# Fitting a minibinder to a DUF6194 protein

The site on this DUF6194 domain-containing protein from Actinomycetes posed a mixed chemical problem. Aromatic and aliphatic side chains lay alongside arginines, aspartates and exposed backbone, so a binder had to cover greasy surface while still providing partners for the polar groups. All structures and binding effects described here came from modelling, and none was tested experimentally.

Target sequence: MSMHDYLESLREYEAVLELAPEAGGPFPEIAWGDHFFYYAPDGQIPQRGQPFATIVTKDYLDDALSRLDAPDRWRLNIHVGRDRFIDLTGEQPRLTSNGATPGANRAWDFAVTDTVIPHPVYRAQGWIAVVNPSSASRAVIADVISQAHADAKRRWHRIR

Starting minibinder, 87 residues: MSRIERLFEEALVEFVERAEERGLTSEEELEDLLREVIRELRERIVEVEEESEDEDDDENRLNFLKHRYFLDTALKLIEIIVERGRQ

A model of the two together, with the target as the first chain:
């Protein structure tokens, strides 16, 4: 599936609101090319809410290990929560004493494609990522997106 | 103001204070300092999230939009500091 196919798939989930900053809009230029997907049945981007999935298309000062500035590279990011993060990656998402590096049982290549990796920045918050997903990651991604959407829906309704 | 919002504001203040204390005026030095400050900010955000007893407390959760506004502000501050160092 292409990036376009994943964008369309995400837009079709129940009560999904997409925020995609672009030139001419109200959001800062640093955010252009981002795609944030929220569960938002009221049609409002939550002031303090989190998206359940994002797509990013470029590097940031603090998020450049996936080399997204190279042509045709993009990254799908999914909030799976701490338990599923451990199941998918084999690592604890929490900080250890003395600030030890996460992923103690394996070294990660954050630029690898079509492979589930910890999110280079938000792994501690239970986020995973896949750079340029294709055939090998397709089934896992579909399952994980569905679970992340259901989790976002439960959180939204539990608050109310 | 949420606790996470305060951490973002404190990080901007810390960035400016360290830049002045160390006398940094080049873009590369300031970007390296910003990465240092961001690493510390992320550690503090994780600590705040772990202290929250209510996992649905959005006040204590990372917000992607706030991160983008933080970067926008910090990069503009770098431009200002670099320009002042040229004068």
């Amino acid at each position: 599936m292409s990036m376009h196919d994943y964008l369309e798939s995400l837009r079709e989930y129940e009560a999904v609101l997409e925020l995609a900053p672009e030139a001419g809009g109200p959001f800062p230029e640093i955010a252009w090319g981002d795609h944030f997907f929220y569960y938002a049945p009221d049609g409002q981007i939550p002031q303090r809410g989190q998206p359940f999935a994002t797509i990013v298309t470029k590097d940031y000062l603090d998020d450049a290990l996936s080399r997204l500035d190279a042509p045709d590279r993009w990254r799908l990011n999914i909030h799976v929560g701490r338990d599923r993060f451990i199941d998918l990656t084999g690592e604890q998402p929490r900080l250890t004493s003395n600030g030890a590096t996460p992923g103690a049982n394996r070294a990660w290549d954050f630029a690898v494609t079509d492979t589930v990796i910890p999110h280079p920045v938000y792994r501690a918050q239970g986020w995973i990522a896949v750079v340029n997903p294709s055939s090998a990651s397709r089934a896992v991604i579909a399952d994980v997106i569905s679970q992340a959407h259901a989790d976002a829906k439960r959180r939204w309704h539990r608050i109310r | 103001m949420s606790r996470i919002e305060r951490l973002f504001e404190e990080a901007l203040v810390e960035f400016v204070e360290r830049a002045e204390e160390r006398g940094l005026t080049s873009e590369e030095e300031l970007e390296d300092l910003l990465r240092e400050v961001i690493r510390e900010l992320r550690e503090r955000i994780v600590e705040v999230e772990e202290e929250s007893e209510d996992e649905d407390d959005d006040e204590n959760r990372l917000n992607f939009l706030k991160h983008r506004y933080f970067l926008d502000t910090a990069l503009k501050l770098i431009e200002i500091i670099v320009e002042r160092g040229r004068q």

The binder met the target through helix 2, helix 3 and the acidic loop between them. Each step was made on the running best and compared with it.

## Helix 3 and the hydrophobic patch

The first step, L to F at position 65, left predicted binding essentially unchanged. The leucine in helix 3 had packed against target L19, F27 and F36, and phenylalanine kept those partners while also reaching Y38. The patch apparently had room for a ring, but leucine already covered it adequately. The starting design remained the running best.

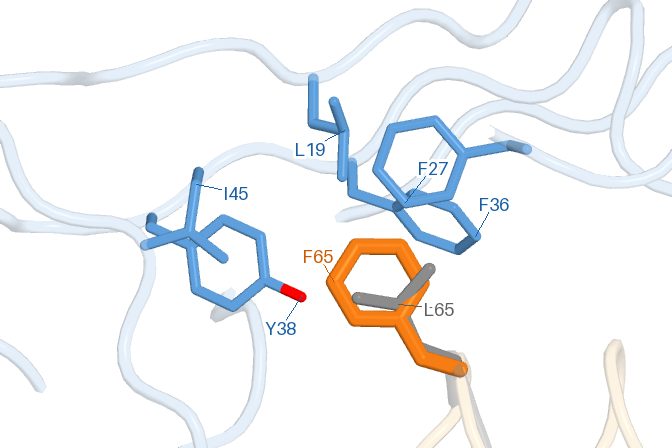
L to F at position 65 beside target L19, F27, F36 and Y38, with the old side chain gray, the new one orange and target residues blue. In every panel, a dashed line is a polar contact in that particular model; the description keeps to bonds found in a majority of the models.

R to I at position 68 also had a neutral predicted effect. This helix 3 arginine had lain against target I30, A31, F36 and Y60 and formed a salt bridge with D34. Isoleucine lost the bridge and the Y60 contact but picked up P28. Hydrophobic packing may have offset the missing charge pair, and the substitution was not kept.

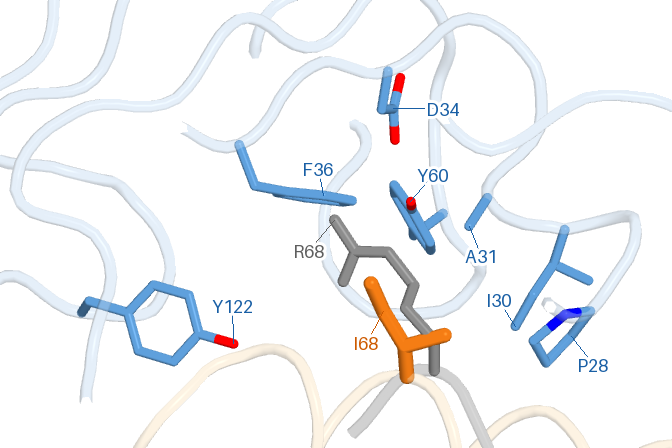
R to I at position 68, with target P28, I30, A31, D34, F36 and Y60.

## Helix 2 and the acidic loop

Predicted binding was reduced by the next step, which combined E to D at position 43 with I to Y at position 45, both in helix 2. Aspartate touched target S97 where glutamate had no stable partner, while tyrosine only grazed target Q125, as isoleucine had. Elsewhere, binder R42 stopped packing against target D62, and binder N63 traded a hydrogen bond to the target's Q47 backbone for one to Q50. These shifts did not clearly explain the decline, and both substitutions were dropped.

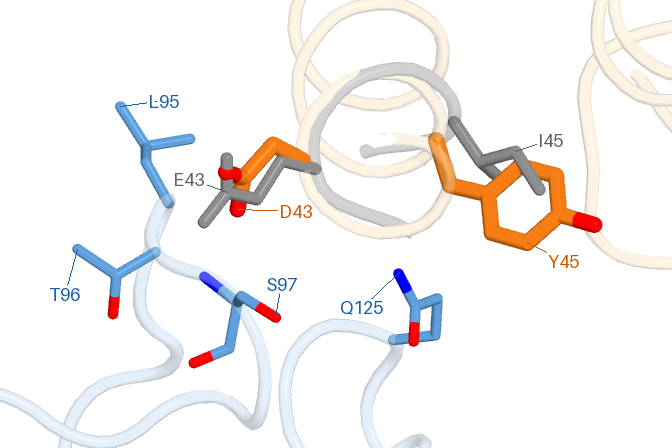
E to D at position 43 and I to Y at position 45, with target L95, T96, S97 and Q125.

In the loop, D to E at position 58 together with E to K at position 59 left the modelled interaction about as strong as before. The longer acid at 58 stayed against target R48, added G49 and formed a salt bridge with R155. Lysine still touched R48 but could not pair with its charge, and binder D56 lost its bridge to target R158. Gains and losses plausibly cancelled, so the running best stood.

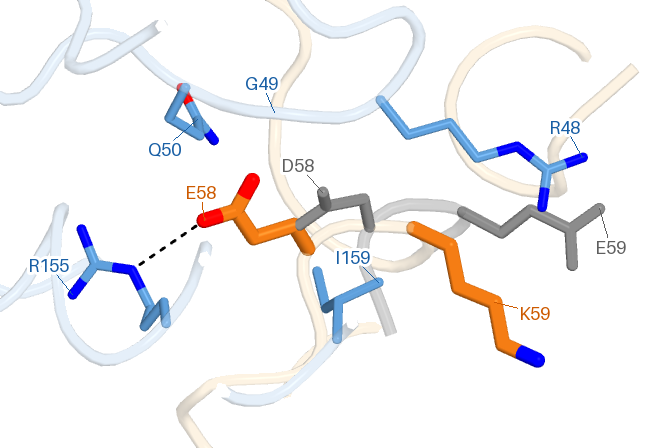
D to E at position 58 and E to K at position 59, with target R48, G49, Q50, R155 and I159.

D to N at position 58, paired with L to Y at position 75, was not expected to alter affinity appreciably. Asparagine lost the aspartate's contact with target R48, and binder E59 lost its salt bridge to the same arginine. In helix 3, tyrosine packed against target I30, which leucine had only brushed. That may have compensated for a looser loop, but neither substitution was retained.

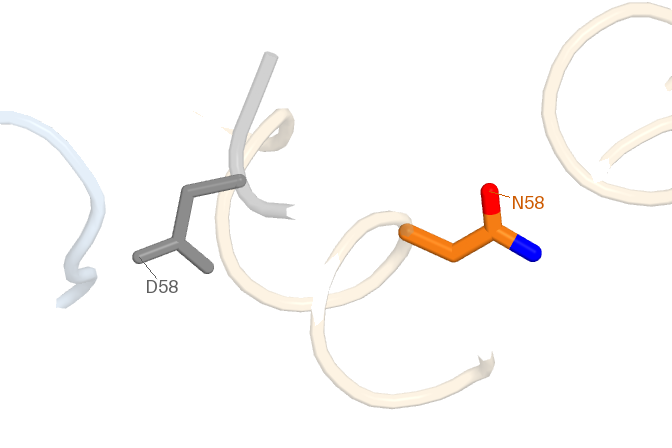
D to N at position 58, with the old binder superimposed on the new pose and no target residue near enough to draw.

With R to W at position 61, predicted binding again held level. Arginine at this loop position had rested on target Q50. Tryptophan spread across R48, G49 and Q50 and hydrogen-bonded to the R48 backbone, while binder E59 stopped packing against R48. The extra coverage brought no net benefit, and the arginine stayed.

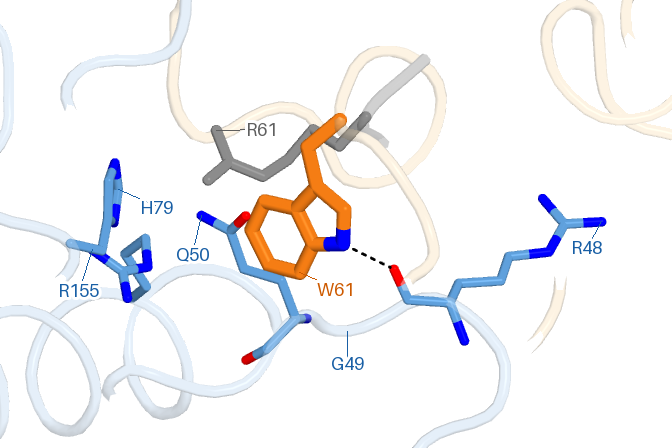
R to W at position 61, with target R48, G49, Q50, H79 and R155.

The next step made E to Q at position 59 and R to M at position 61, and the predicted effect was negligible. Glutamine gave up both the packing and the salt bridge with target R48, and methionine barely reached target Q50. Since these losses cost so little, the two side chains probably contributed little in this arrangement of the loop. The pair was set aside.

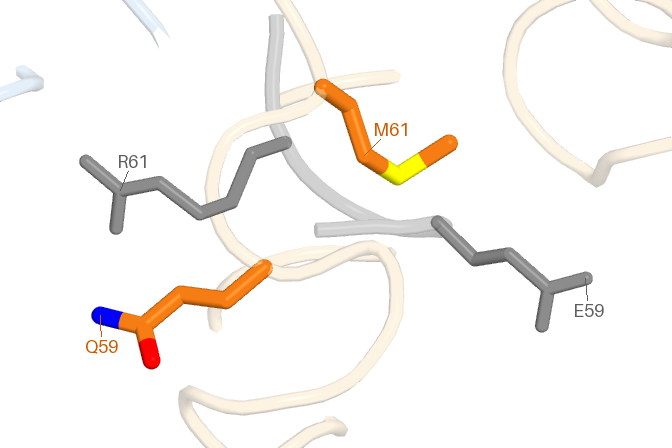
E to Q at position 59 and R to M at position 61, with the old binder overlaid on the new pose and no target residue within drawing range.

E to Q at position 49 made no real difference to predicted binding. Both the acid and the amide at this helix 2 position packed against target Q125 and hydrogen-bonded to it, suggesting that a neutral partner did not require a charge. The starting design was still the running best.

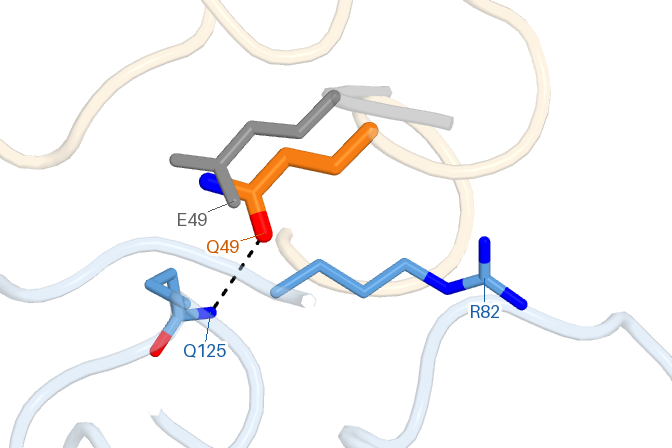
E to Q at position 49, with target R82 and Q125.

## The loop and its junction with helix 3

The modelled interaction got stronger with D to P at position 58 and F to P at position 64. Proline 58 kept the aspartate's contact with target R48 and added I159. At the start of helix 3, proline 64 retained the phenylalanine's packing against target P51, Y122 and W127 but gave up F36 and Q50. Nearby, binder N63 moved its hydrogen bond from the target's Q47 backbone to that of G49, and binder L62 reached target Q125.

Proline restricts the backbone and often suits the first turn of a helix, so the pair may have held this segment in a shape that fitted the target. Neither was tried alone, so the credit could not be divided. This design became the running best.

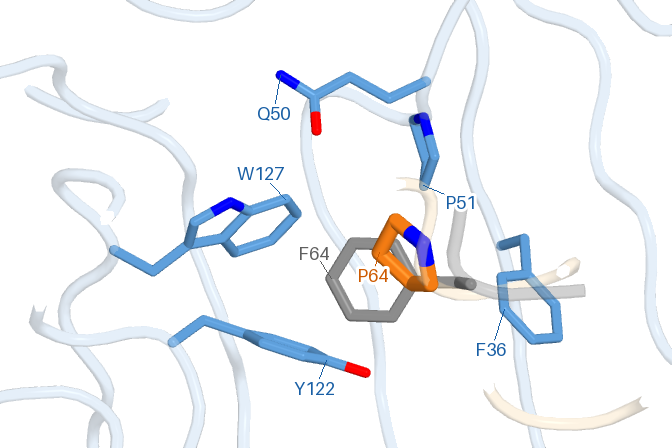
F to P at position 64, with target F36, Q50, P51, Y122 and W127.

On that background, E to D at position 59 improved predicted binding. The shorter acid kept the salt bridge to target R48 but no longer packed against it. Binder D57 gained its own bridge to R48, and the backbones of binder P58 and R61 formed hydrogen bonds to target Q50. The charge was the same, and earlier steps had removed it without a net penalty, so the benefit more likely came from how the loop settled. Aspartate was carried forward with the prolines.

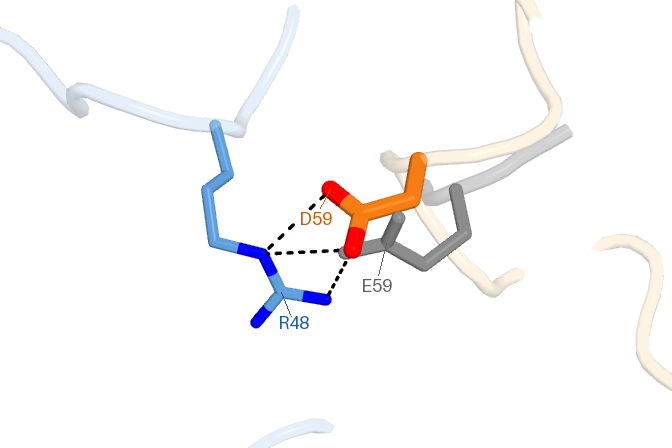
E to D at position 59, with target R48.

## Contacts on either side of the loop

N to D at position 63 combined with R to I at position 68 was expected to reduce affinity. Asparagine had packed against target Q50 and hydrogen-bonded to the G49 backbone, whereas aspartate, which cannot donate such a bond, made only glancing contacts. Isoleucine added target F36 but lost the arginine's salt bridge to D34 and its hydrogen bond to Y60. The links from binder D57 to target R48 and from binder P58 to target Q50 also disappeared. Either substitution could have contributed, and neither was kept.

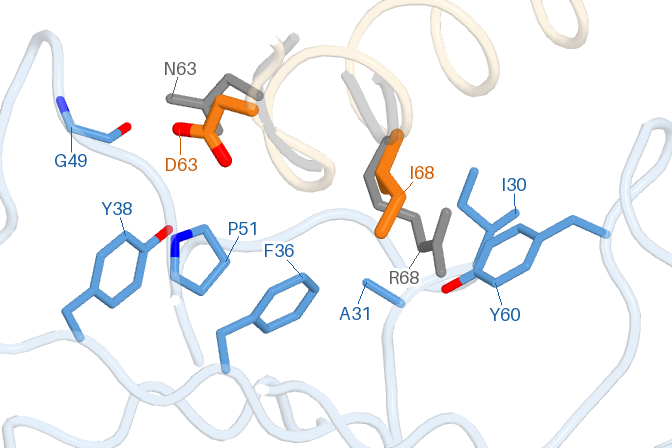
N to D at position 63 and R to I at position 68, with target I30, A31, F36, Y38, G49, P51 and Y60.

For I to A at position 38, the predicted effect was negative. Isoleucine in helix 2 had packed against target D62, which alanine hardly reached, and the backbone of binder R61 lost its hydrogen bond to target Q50. The larger side chain probably helped seat the helix, even against a polar residue, and it stayed in the running best.

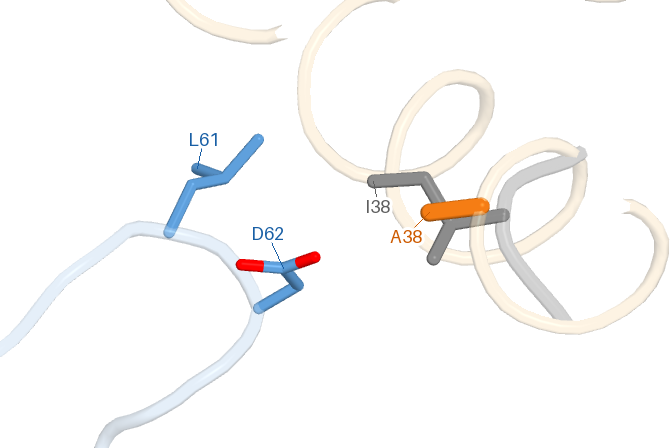
I to A at position 38, with target L61 and D62.

Combining L to F at position 65 with R to I at position 68 made the modelled interaction much weaker. Phenylalanine touched the same target residues as leucine: L19, F27 and F36. Isoleucine gained target P28 and F36 but lost the polar bonds to D34 and Y60, and the backbones of binder P58 and R61 both let go of target Q50. Each substitution had been neutral in the starting design, so either they interfered with each other or the remodelled binder was less tolerant. The pair was discarded.

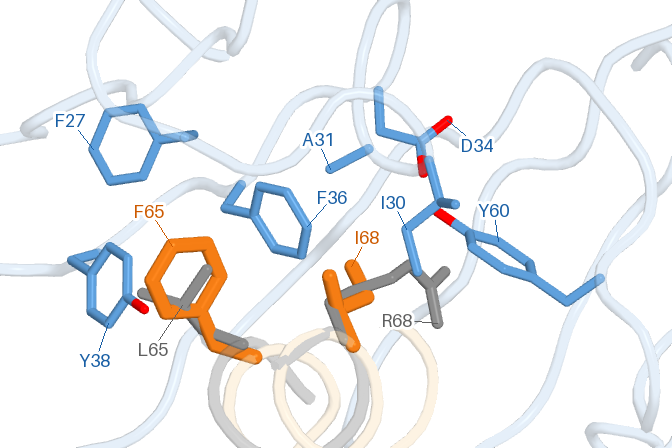
L to F at position 65 and R to I at position 68, with target F27, I30, A31, D34, F36, Y38 and Y60.

L to F at position 65 alone left predicted binding unchanged relative to the running best. The ring again matched leucine's contacts with target L19, F27 and F36. This suggested that the preceding drop depended on replacing binder R68, either in itself or in combination with the ring. Leucine was retained.

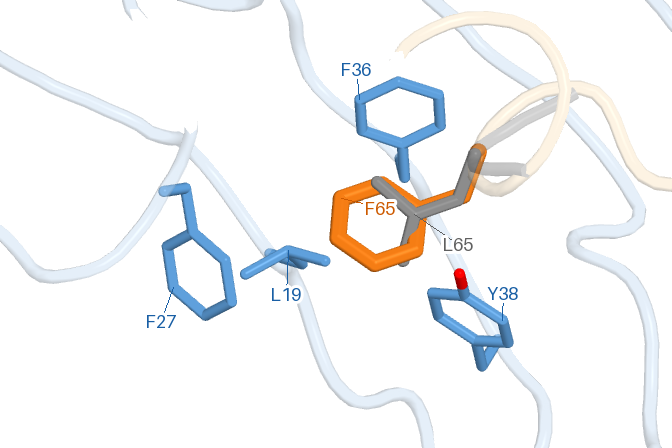
L to F at position 65, with target L19, F27, F36 and Y38.

S to T at position 2 with N to D at position 63 reduced predicted binding. Position 2, near the binder's N terminus, had no lasting target contact in either form. Aspartate again lost the hydrogen bond to target G49 and the packing on Q50. Binder D57 released target R48, and the backbone bonds from binder P58 and R61 to target Q50 broke. Position 63 was the likelier cause, although it was never changed alone, and the running best stood.

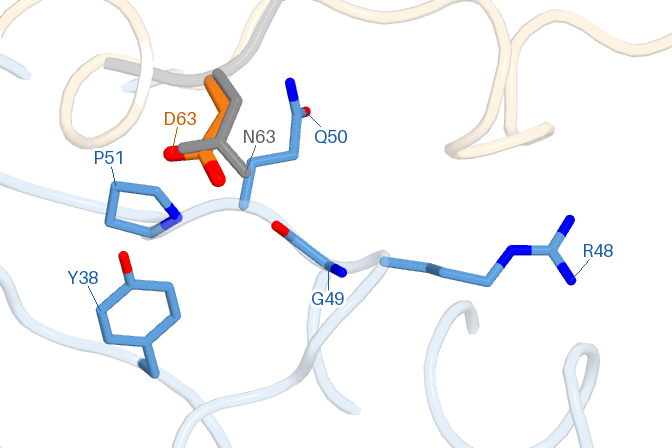
N to D at position 63, with target Y38, R48, G49, Q50 and P51.

## The whole interface

The best design overall carried D to P at position 58, E to D at position 59 and F to P at position 64. Its predicted binding was greatly improved over the start, and its interface was modelled with confidence.

Final sequence: MSRIERLFEEALVEFVERAEERGLTSEEELEDLLREVIRELRERIVEVEEESEDEDDPDNRLNPLKHRYFLDTALKLIEIIVERGRQ

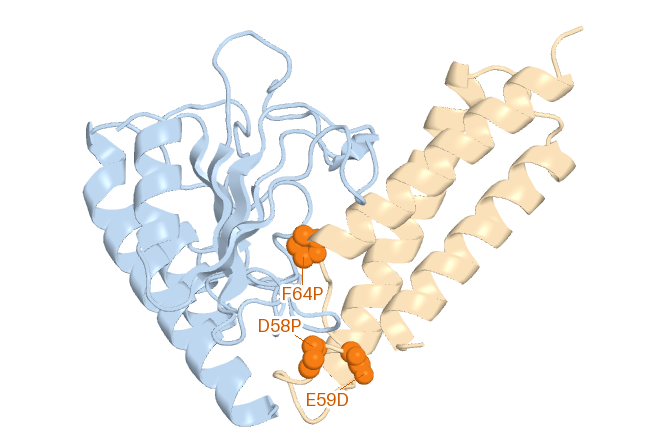
The final complex, with the target pale blue, the binder pale orange and side chains that differ from the start as orange spheres.

The predictions favored a shaped, acidic loop followed by compact hydrophobic packing. Binder D54, D56, D57 and D59 paired with the basic surface formed by target R48, R154 and R158, while the loop backbone bonded to target Q50. The prolines at 58 and 64 were favored as a pair, along with the short acid at 59 and a hydrogen-bond donor, asparagine, at 63.

In helix 3, binder P64 sat against target P51, Y122 and W127, and either leucine or phenylalanine at 65 covered target L19, F27 and F36. Arginine at 68 supplied both packing and polar bonds to target D34 and Y60. In helix 2, the models preferred isoleucine to alanine at 38, beside binder R35 and R42 bonding to target L61 and D62, and accepted an acid or an amide at 49.

The changes to avoid, by these predictions, were trimming position 38 and, once the loop was remodelled, combinations that put an acid at 63 or isoleucine at 68. Extra aromatic bulk at 61 or 65 offered no computed gain.